# Reading an antibody interface with a DUF5678 protein

The target is a bacterial DUF5678 domain-containing protein, and the sequence may cover just one domain of it. The site consists of a stretch of strand, an adjoining loop and the flanking helices. The binder is an antibody Fv, numbered sequentially along each chain. All structures and outcomes here are computed, and none has been measured.

Target sequence: MKLPTTNEEMEAIYNRYVKPLEGQYWGKFVAVCLDGRVLLGDDELQLFQEALHQFGSGNFVMMRVGLKAVGKIR

Starting design: VH: QVQLVQSGAEVKKPGSSVKVSCKASGGSFSDYAISWVRQAPGQGLEWMGRIIPILGNTNYAQKFQGRVTITADKSTSTAYMELSSLRSEDTAVYYCARSLGSDNYILLDLAMGVWGQGTAVTVSS VL: DIQMTQSPSSLSASVGDRVTITCRASQSIGSRLSWYQQKPGKAPKLLIYAASSLQSGVPSRFSGSGSGTDFTLTITSLQPEDFATYYCQQYYGFPWTFGQGTKVEIK

In silico complex, binder last:
């Protein structure tokens, strides 16, 4: 997949990779790689640094389980 | 202590499909990567793909793209690998494997710590 | 794809010998490298993960080292039960790939 540029694309990524985690990992930070790999963590900065290391700059999006704005186009 | 138990050996005709099961017991399943790895007689190990059951997401080796489907049933802690359009060169032992776990940053895609016993699939006319 | 090349393809050694197997990645994989042991008719068994971390239950005579592209598995005192084929495998990027294997035979 490619980096999202619309709210619809971001919501699609959330629904596919993050929404399934809501029951078990609510509140965790998540990095979703463009190749479908996923990392989770409790500390946003530490997770971002690890995602840079593993996935490389420009190859992932950062989200939080349960905190995606619903019903908004951005 | 998790164990992976696979379905029994199969003999198939060319052009048919096979579906191998991999049931996890005694440990966690849904938030670990489940990989499928095959080994033809006298040959090395070949990774086919993996699924993360809680996400339902898959990655396949390009060689198998279009012929392999990996699925999981969280309620039964069972992963499945289906390989279609079988050929004689698909004769192999097929293994499932569950990744190691991590509590820190990494949910999923780690080294394969637990392996099933293997399922022999023979493709012959 | 990241190619993993093992050396040697096979070796013969005596009980008590120090055995070294190397694995080279076609690009840097950091430390995301595992080693597996496989005996005839059996599933592979994880020995080393993260290049140098020993899996629980694996004898301490096994060790791993390296990072980036060059990795080594060492058996410091070969035992009769170490007769097997050894595989390295990268889990840095998809598709995951194995080395071709190194067969260790006991003289």
């Amino acid at each position: 997949m490619k980096l999202p540029t619309t709210n619809e694309e971001m919501e699609a990524i959330y629904n596919r990779y993050v929404k399934p985690l809501e029951g078990q990992y609510w509140g965790k930070f998540v990095a979703v790689c463009l190749d479908g790999r996923v990392l989770l963590g409790d500390d946003e900065l530490q997770l971002f640094q690890e995602a840079l290391h593993q996935f490389g700059s420009g190859n992932f999006v950062m989200m939080r389980v349960g905190l995606k704005a619903v019903g908004k186009i951005r | 202590q998790v164990q992976l138990v696979q379905s029994g050996a199969e003999v198939k005709k060319p052009g048919s499909s096979v579906k191998v099961s991999c049931k996890a017991s005694g440990g966690s399943f849904s938030d670990y990567a489940i990989s499928w790895v095959r080994q033809a007689p006298g040959q090395g190990l070949e990774w086919m793909g993996r699924i993360i059951p809680i996400l339902g997401n898959t990655n396949y080796a390009q060689k198998f793209q279009g012929r392999v489907t990996i699925t999981a049933d969280k309620s039964t802690s069972t992963a499945y690998m289906e390989l279609s359009s079988l050929r004689s060169e698909d004769t192999a032992v097929y293994y499932c494997a569950r990744s190691l776990g991590s509590d820190n940053y990494i949910l999923l895609d780690l080294a394969m710590g637990v392996w099933g016993q293997g399922t022999a699939v023979t493709v012959s006319s | 794809d990241i190619q993993m090349t093992q050396s040697p393809s096979s070796l013969s050694a005596s009980v008590g010998d120090r055995v070294t197997i190397t694995c080279r990645a076609s690009q840097s994989i950091g430390s995301r490298l595992s080693w597996y042991q496989q005996k005839p008719g059996k599933a592979p068994k994880l020995l080393i993960y993260a290049a140098s971390s020993l899996q629980s239950g694996v004898p301490s005579r096994f060790s791993g080292s390296g990072s980036g592209t060059d990795f080594t598995l060492t058996i410091t005192s070969l035992q009769p039960e170490d007769f097997a084929t050894y595989y390295c495998q990268q889990y840095y990027g998809f598709p995951w790939t194995f080395g071709q294997g190194t067969k260790v035979e006991i003289k």

Each variant is made from the current lead and compared with it, beginning with the starting design.

## The heavy-chain loops along the strand

Q: Heavy-chain I106, in CDR-H3, only grazes target L39 and L40. What does I106H do?

A: Computed binding goes up, and this becomes the current lead. Histidine rests against target Y25 and L40 and forms a backbone-to-backbone hydrogen bond with L40. Heavy-chain Y105 and L107 also gain nonpolar contacts, suggesting that the whole loop sits better.

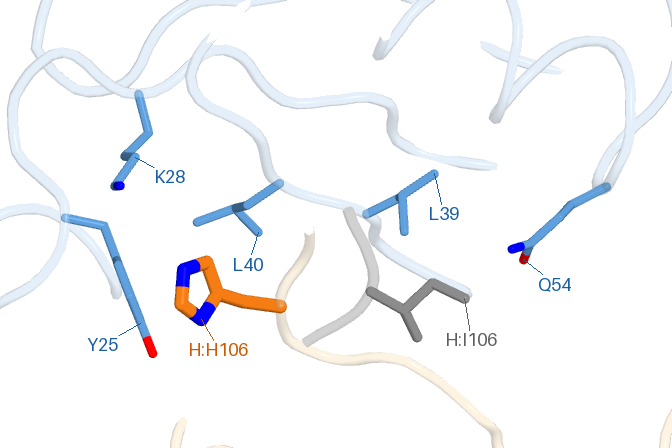
Heavy-chain I106H near target Y25, L39 and L40, with the old side chain gray, the new one orange and target residues blue. In every panel, a dashed line is a polar contact in that particular model; the text counts only contacts that most of the models share.

Q: Heavy-chain G56 skims target R16, N57 hydrogen-bonds to the target G36 backbone, and L107 covers target L21, V38 and L40. What follows from G56R/N57T/L107D?

A: Predicted binding is much weaker, with no reliable pose. Burying aspartate in a hydrophobic patch is a plausible cause, though the mutations are not separated.

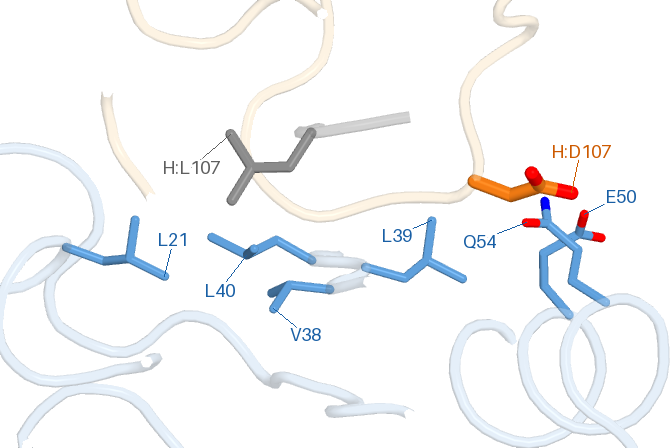
Heavy-chain L107D, laid onto the earlier pose, near target L21, V38 and L40.

Q: Heavy-chain Y105 contacts target L39, L47 and E50, while H106 meets target Y25 and L40. How does Y105F/H106P fare?

A: It brings a large predicted loss, and the complex cannot be modelled confidently. Removing a hydroxyl while restricting the neighboring backbone may unsettle the loop, but no contacts are available to confirm this.

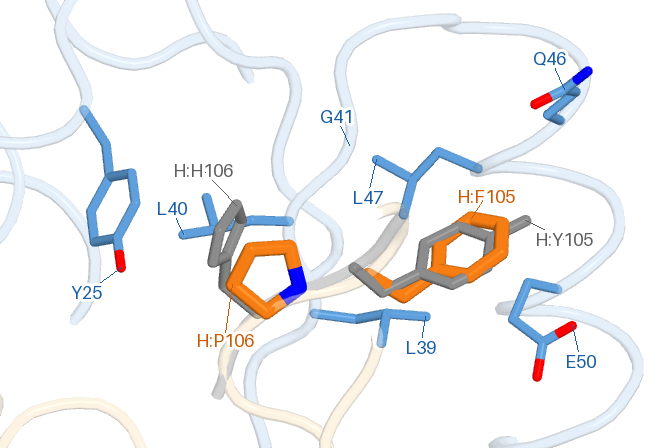
Heavy-chain Y105F/H106P near target Y25, L40, L47 and E50.

Q: Heavy-chain D31 hydrogen-bonds to target Y25, I52 has no stable contact, and Y105 lies against target L39, L47 and E50. What about D31N/I52L/Y105F?

A: A predicted gain makes this the current lead. N31 keeps the hydrogen bond, L52 just reaches target V38, and F105 contacts target Q46, L47 and E50. Light-chain F94 also picks up target D35. The tyrosine hydroxyl appears dispensable, but the credit is shared.

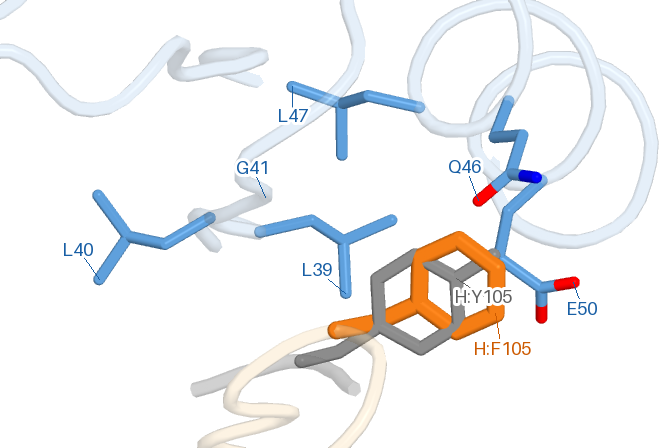
Heavy-chain Y105F near target Q46, L47 and E50.

## The light-chain contacts and their heavy-chain neighbors

Q: Heavy-chain S30 hydrogen-bonds to target Q24. Light-chain R32 forms a salt bridge with target E50 and touches Q54, while light-chain F94 lies against target D35 and R37. What happens with heavy-chain S30D plus light-chain R32Q/F94Y?

A: Computed binding drops sharply. D30 loses its contact, Q32 retains only target Q54, and Y94 keeps the same partners. Either lost polar interaction could contribute.

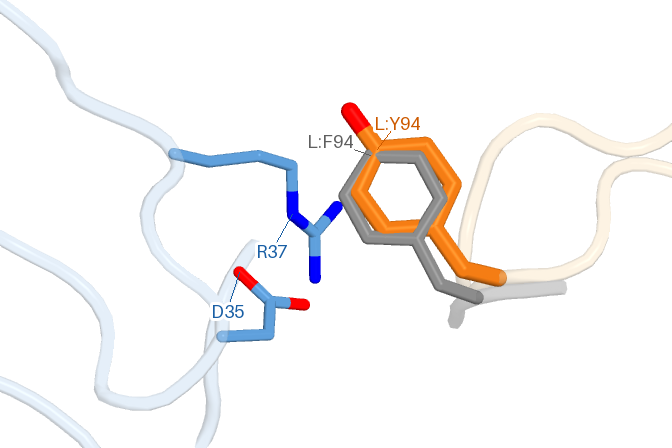
Light-chain F94Y beside target D35 and R37.

Q: Heavy-chain L52 brushes target V38, and light-chain R32 engages target E50 and Q54. What do heavy-chain L52I and light-chain R32K do together?

A: The predicted loss is large. I52 loses its contact, and K32 scarcely reaches target Q54. Hydrogen bonds from heavy-chain N59 to target D35 and light-chain Y92 to target R37 also vanish. Lysine may lack arginine's reach, though isoleucine could share the blame.

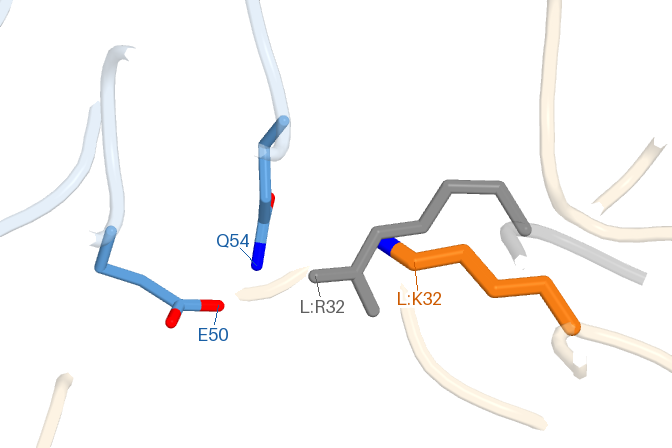
Light-chain R32K near target E50 and Q54.

Q: Heavy-chain N31 bonds to target Y25, heavy-chain F105 contacts target Q46, L47 and E50, and light-chain F94 meets target D35 and R37. How does heavy-chain N31Y/F105K plus light-chain F94L compare?

A: Predicted binding is far weaker, and no dependable pose emerges. Two contacting rings disappear at once, which may cost considerable packing.

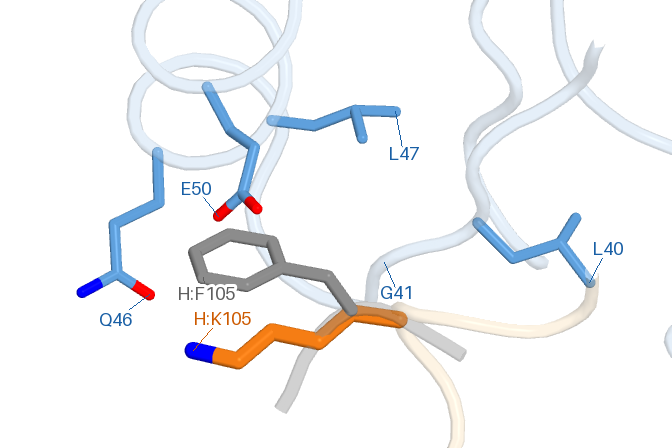
Heavy-chain F105K near target Q46, L47 and E50.

Q: What does light-chain F94L do alone, replacing the ring against target D35 and R37?

A: Computed binding goes down steeply. Leucine touches the same residues, although heavy-chain L55 loses a backbone hydrogen bond to target R16. The contacts explain little, but a flat ring may fit against arginine better than a branched chain does.

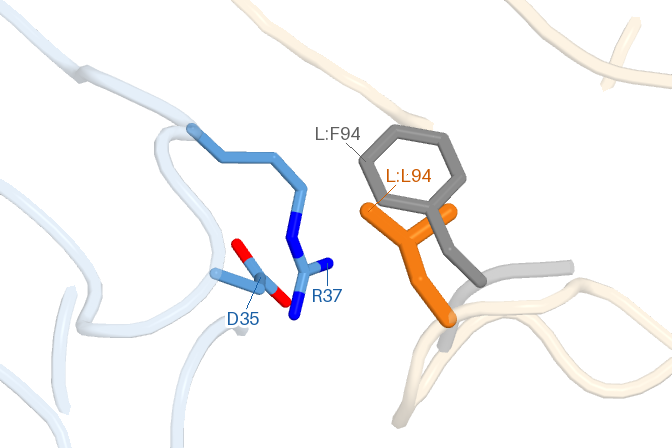
Light-chain F94L beside target D35 and R37.

Q: Light-chain R32 pairs with target E50 and leans on Q54. What is the effect of R32E?

A: A large predicted loss follows, without a credible pose. Glutamate gives up arginine's reach and hydrogen-bond donors, and probably repels target E50.

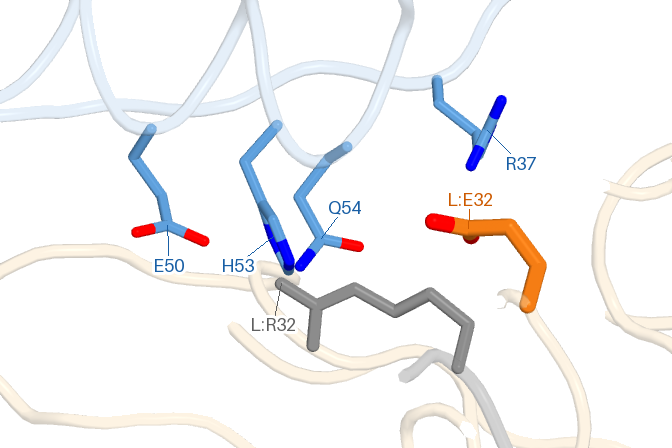
Light-chain R32E near target E50, H53 and Q54.

## CDR-H3, CDR-H2 and the surrounding contacts

Q: Heavy-chain L108 rests on target V38. What comes of L108K?

A: Predicted binding is much weaker, and the antibody has no reliable placement. A charged group is probably costly beside this nonpolar part of the strand.

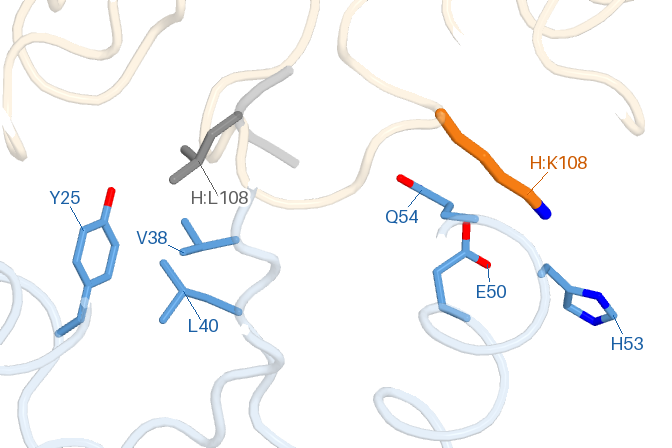
Heavy-chain L108K, laid onto the earlier pose, near target V38, L40 and E50.

Q: Heavy-chain I54 contacts target L21, heavy-chain G56 skims target R16, and light-chain R32 engages target E50 and Q54. What about heavy-chain I54L/G56D plus light-chain R32Y?

A: Computed binding falls a long way, leaving the pose uncertain. Losing arginine fits the earlier results, but the heavy-chain mutations may also matter.

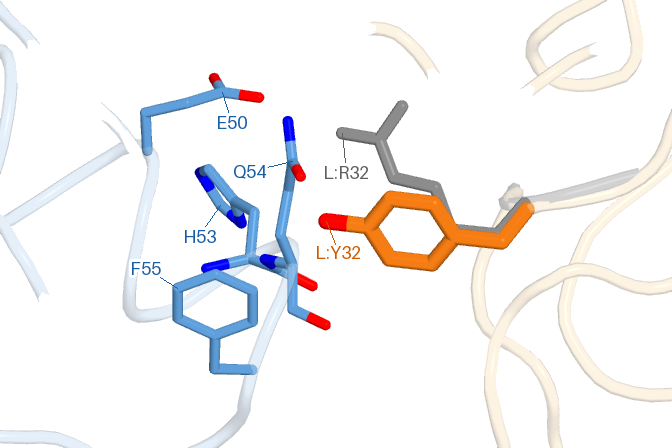
Light-chain R32Y, laid onto the earlier pose, near target E50, H53 and Q54.

Q: Heavy-chain N104 lightly touches target L40 and G41, and H106 now contacts just target L40. How does N104K/H106P fare?

A: Predicted binding is stronger, giving a new current lead. K104 hydrogen-bonds to target Q46. P106 meets target Y25 and L40 and bonds to the L40 backbone, necessarily through its carbonyl because proline has no amide hydrogen. Heavy-chain L108 gains target Q54, while light-chain R32 trades its salt bridge for hydrogen bonds to Q54.

F105 and P106 earlier appeared together in a large predicted loss. Their value therefore seems to depend on the residues at heavy-chain 31, 52 or 104.

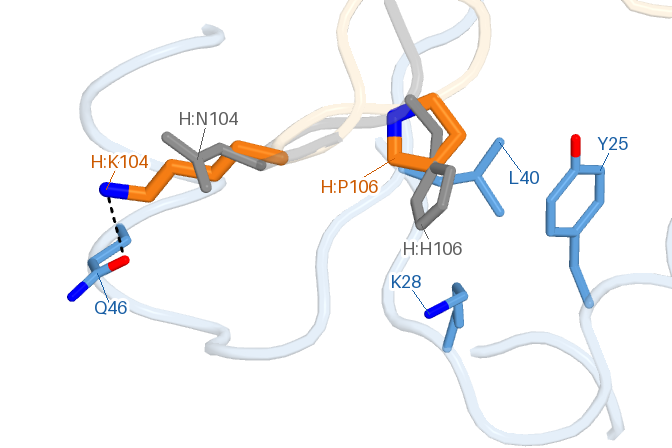
Heavy-chain N104K/H106P near target Y25, L40 and Q46.

Q: Heavy-chain G56 is only just in contact with target R16. What does G56H do?

A: Computed binding is essentially unchanged, and the current lead stays. Histidine also only skims R16, suggesting that there is room here but little for it to grip.

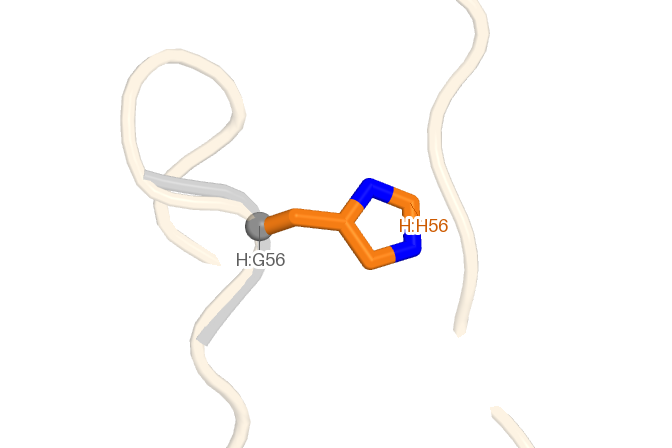
Heavy-chain G56H, with no target residue close enough to be drawn.

Q: Heavy-chain L52 makes glancing contact with target V38. What follows from L52V?

A: The result is a predicted loss. Valine makes no stable contact, and heavy-chain L107 loses target Y25. Like isoleucine, valine branches near the backbone, so leucine's shape may better reach the target and support nearby loops.

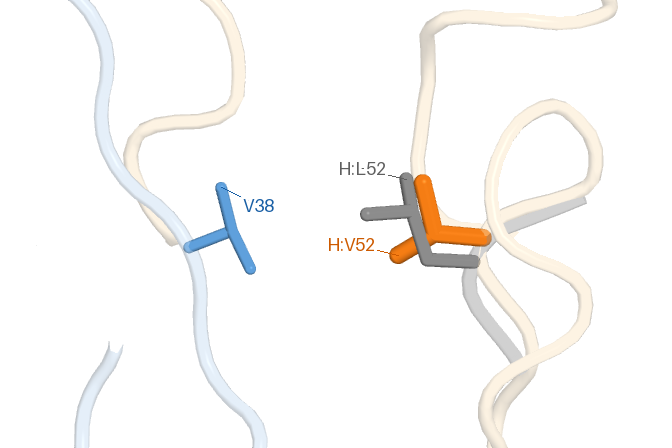
Heavy-chain L52V near target V38.

Q: Heavy-chain L55 nestles among target Y17, P20, L21 and V38, and its backbone bonds to R16. Light-chain R32 hydrogen-bonds to target Q54. What happens with heavy-chain L55W plus light-chain R32K?

A: Computed binding goes down sharply, with no trustworthy pose. Tryptophan may overfill the pocket, and lysine may fail to reproduce arginine's bonds.

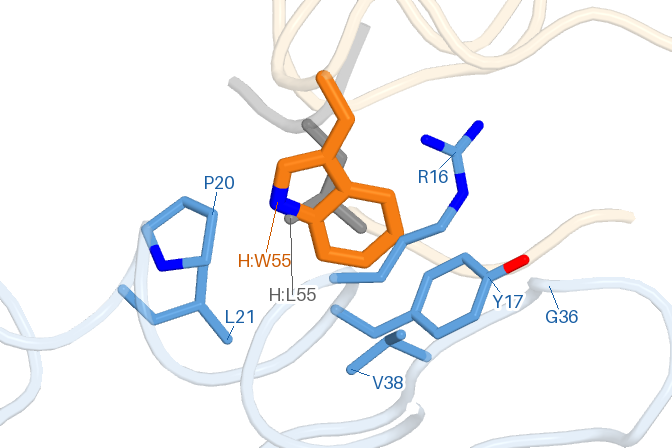
Heavy-chain L55W among target Y17, P20, L21 and V38.

Q: Heavy-chain F105 spans target L39, Q46, L47 and E50, and light-chain F94 covers target D35 and R37. How does heavy-chain F105I plus light-chain F94N compare?

A: The predicted loss is again large, and the pose is unresolved. Both rings are gone. Since replacing light-chain F94 alone was already costly, the share due to I105 is unknown.

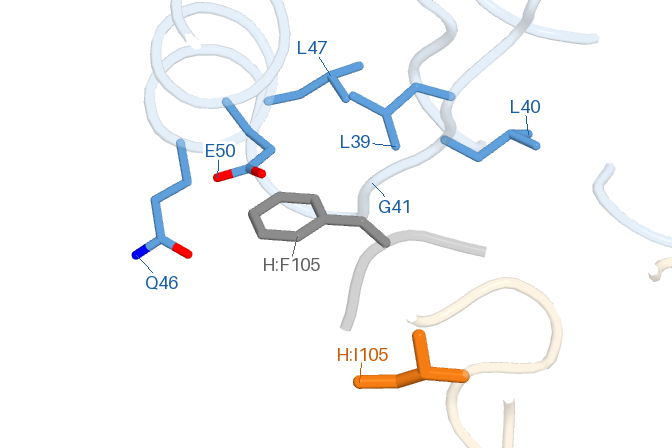
Heavy-chain F105I, laid onto the earlier pose, near target L39, Q46, L47 and E50.

Q: Heavy-chain N31 bonds to target Y25, heavy-chain L55 fills the pocket by target Y17 and L21, and the light-chain Y92 backbone bonds to target R37. What about heavy-chain N31D/L55I plus light-chain Y92L?

A: Predicted binding is about level, so the current lead is retained. D31 and L92 preserve their hydrogen bonds. I55 keeps target Y17, L21 and V38 but loses R16 and P20, while heavy-chain N57 gains Y17. Keeping the main interactions may explain the tolerance, although opposing effects could cancel.

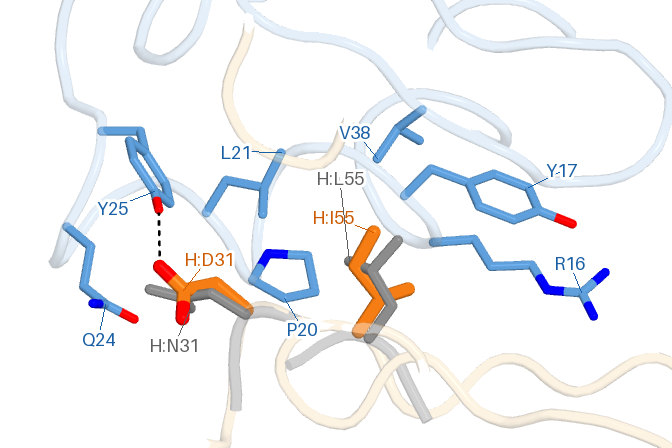
Heavy-chain N31D/L55I near target Y17, L21, Y25 and V38.

## The whole interface

The best design is the lead reached with N104K/H106P. Relative to the start, it carries heavy-chain D31N/I52L/N104K/Y105F/I106P and an unchanged light chain. Its predicted binding is far stronger, and its interface is modelled confidently.

Final design: VH: QVQLVQSGAEVKKPGSSVKVSCKASGGSFSNYAISWVRQAPGQGLEWMGRILPILGNTNYAQKFQGRVTITADKSTSTAYMELSSLRSEDTAVYYCARSLGSDKFPLLDLAMGVWGQGTAVTVSS VL: DIQMTQSPSSLSASVGDRVTITCRASQSIGSRLSWYQQKPGKAPKLLIYAASSLQSGVPSRFSGSGSGTDFTLTITSLQPEDFATYYCQQYYGFPWTFGQGTKVEIK

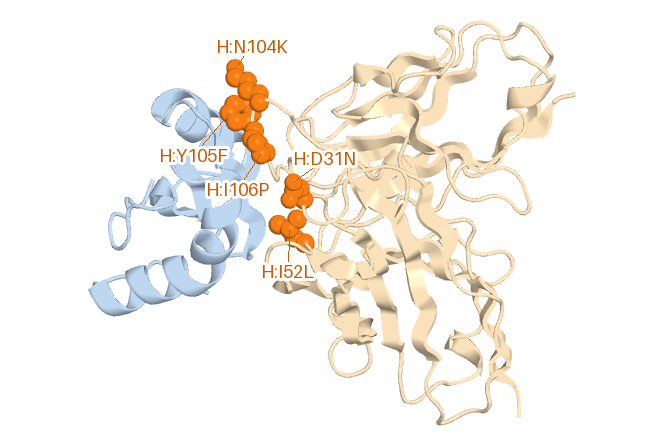
The final complex, with the target pale blue, the binder pale orange and side chains that differ from the start as orange spheres.

The predictions favor nonpolar cover over target Y17, L21, Y25 and V38 to L40. Heavy-chain I54, L55, L107 and L108 supply aliphatic side chains, with leucine preferred to valine at heavy-chain 52. Heavy-chain F105 lays a ring against target L47, and P106, in the company of K104, pairs with the target L40 backbone.

Around this patch, the favored designs use heavy-chain N31 or D31 to bond to target Y25, K104 to reach Q46, and N57 and N59 to meet the G36 and D35 backbones. On the light chain, the predictions favor arginine at 32 near target E50 and Q54, and phenylalanine at 94 against D35 and R37. Heavy-chain 56 and light-chain 92 appear more forgiving.

The clearest mutations to avoid are heavy-chain L108K and L52V and light-chain R32E and F94L, each a predicted loss by itself. A charge at heavy-chain 107, a very bulky residue at 55 and loss of the ring at 105 also look unfavorable, though these appear only in combinations.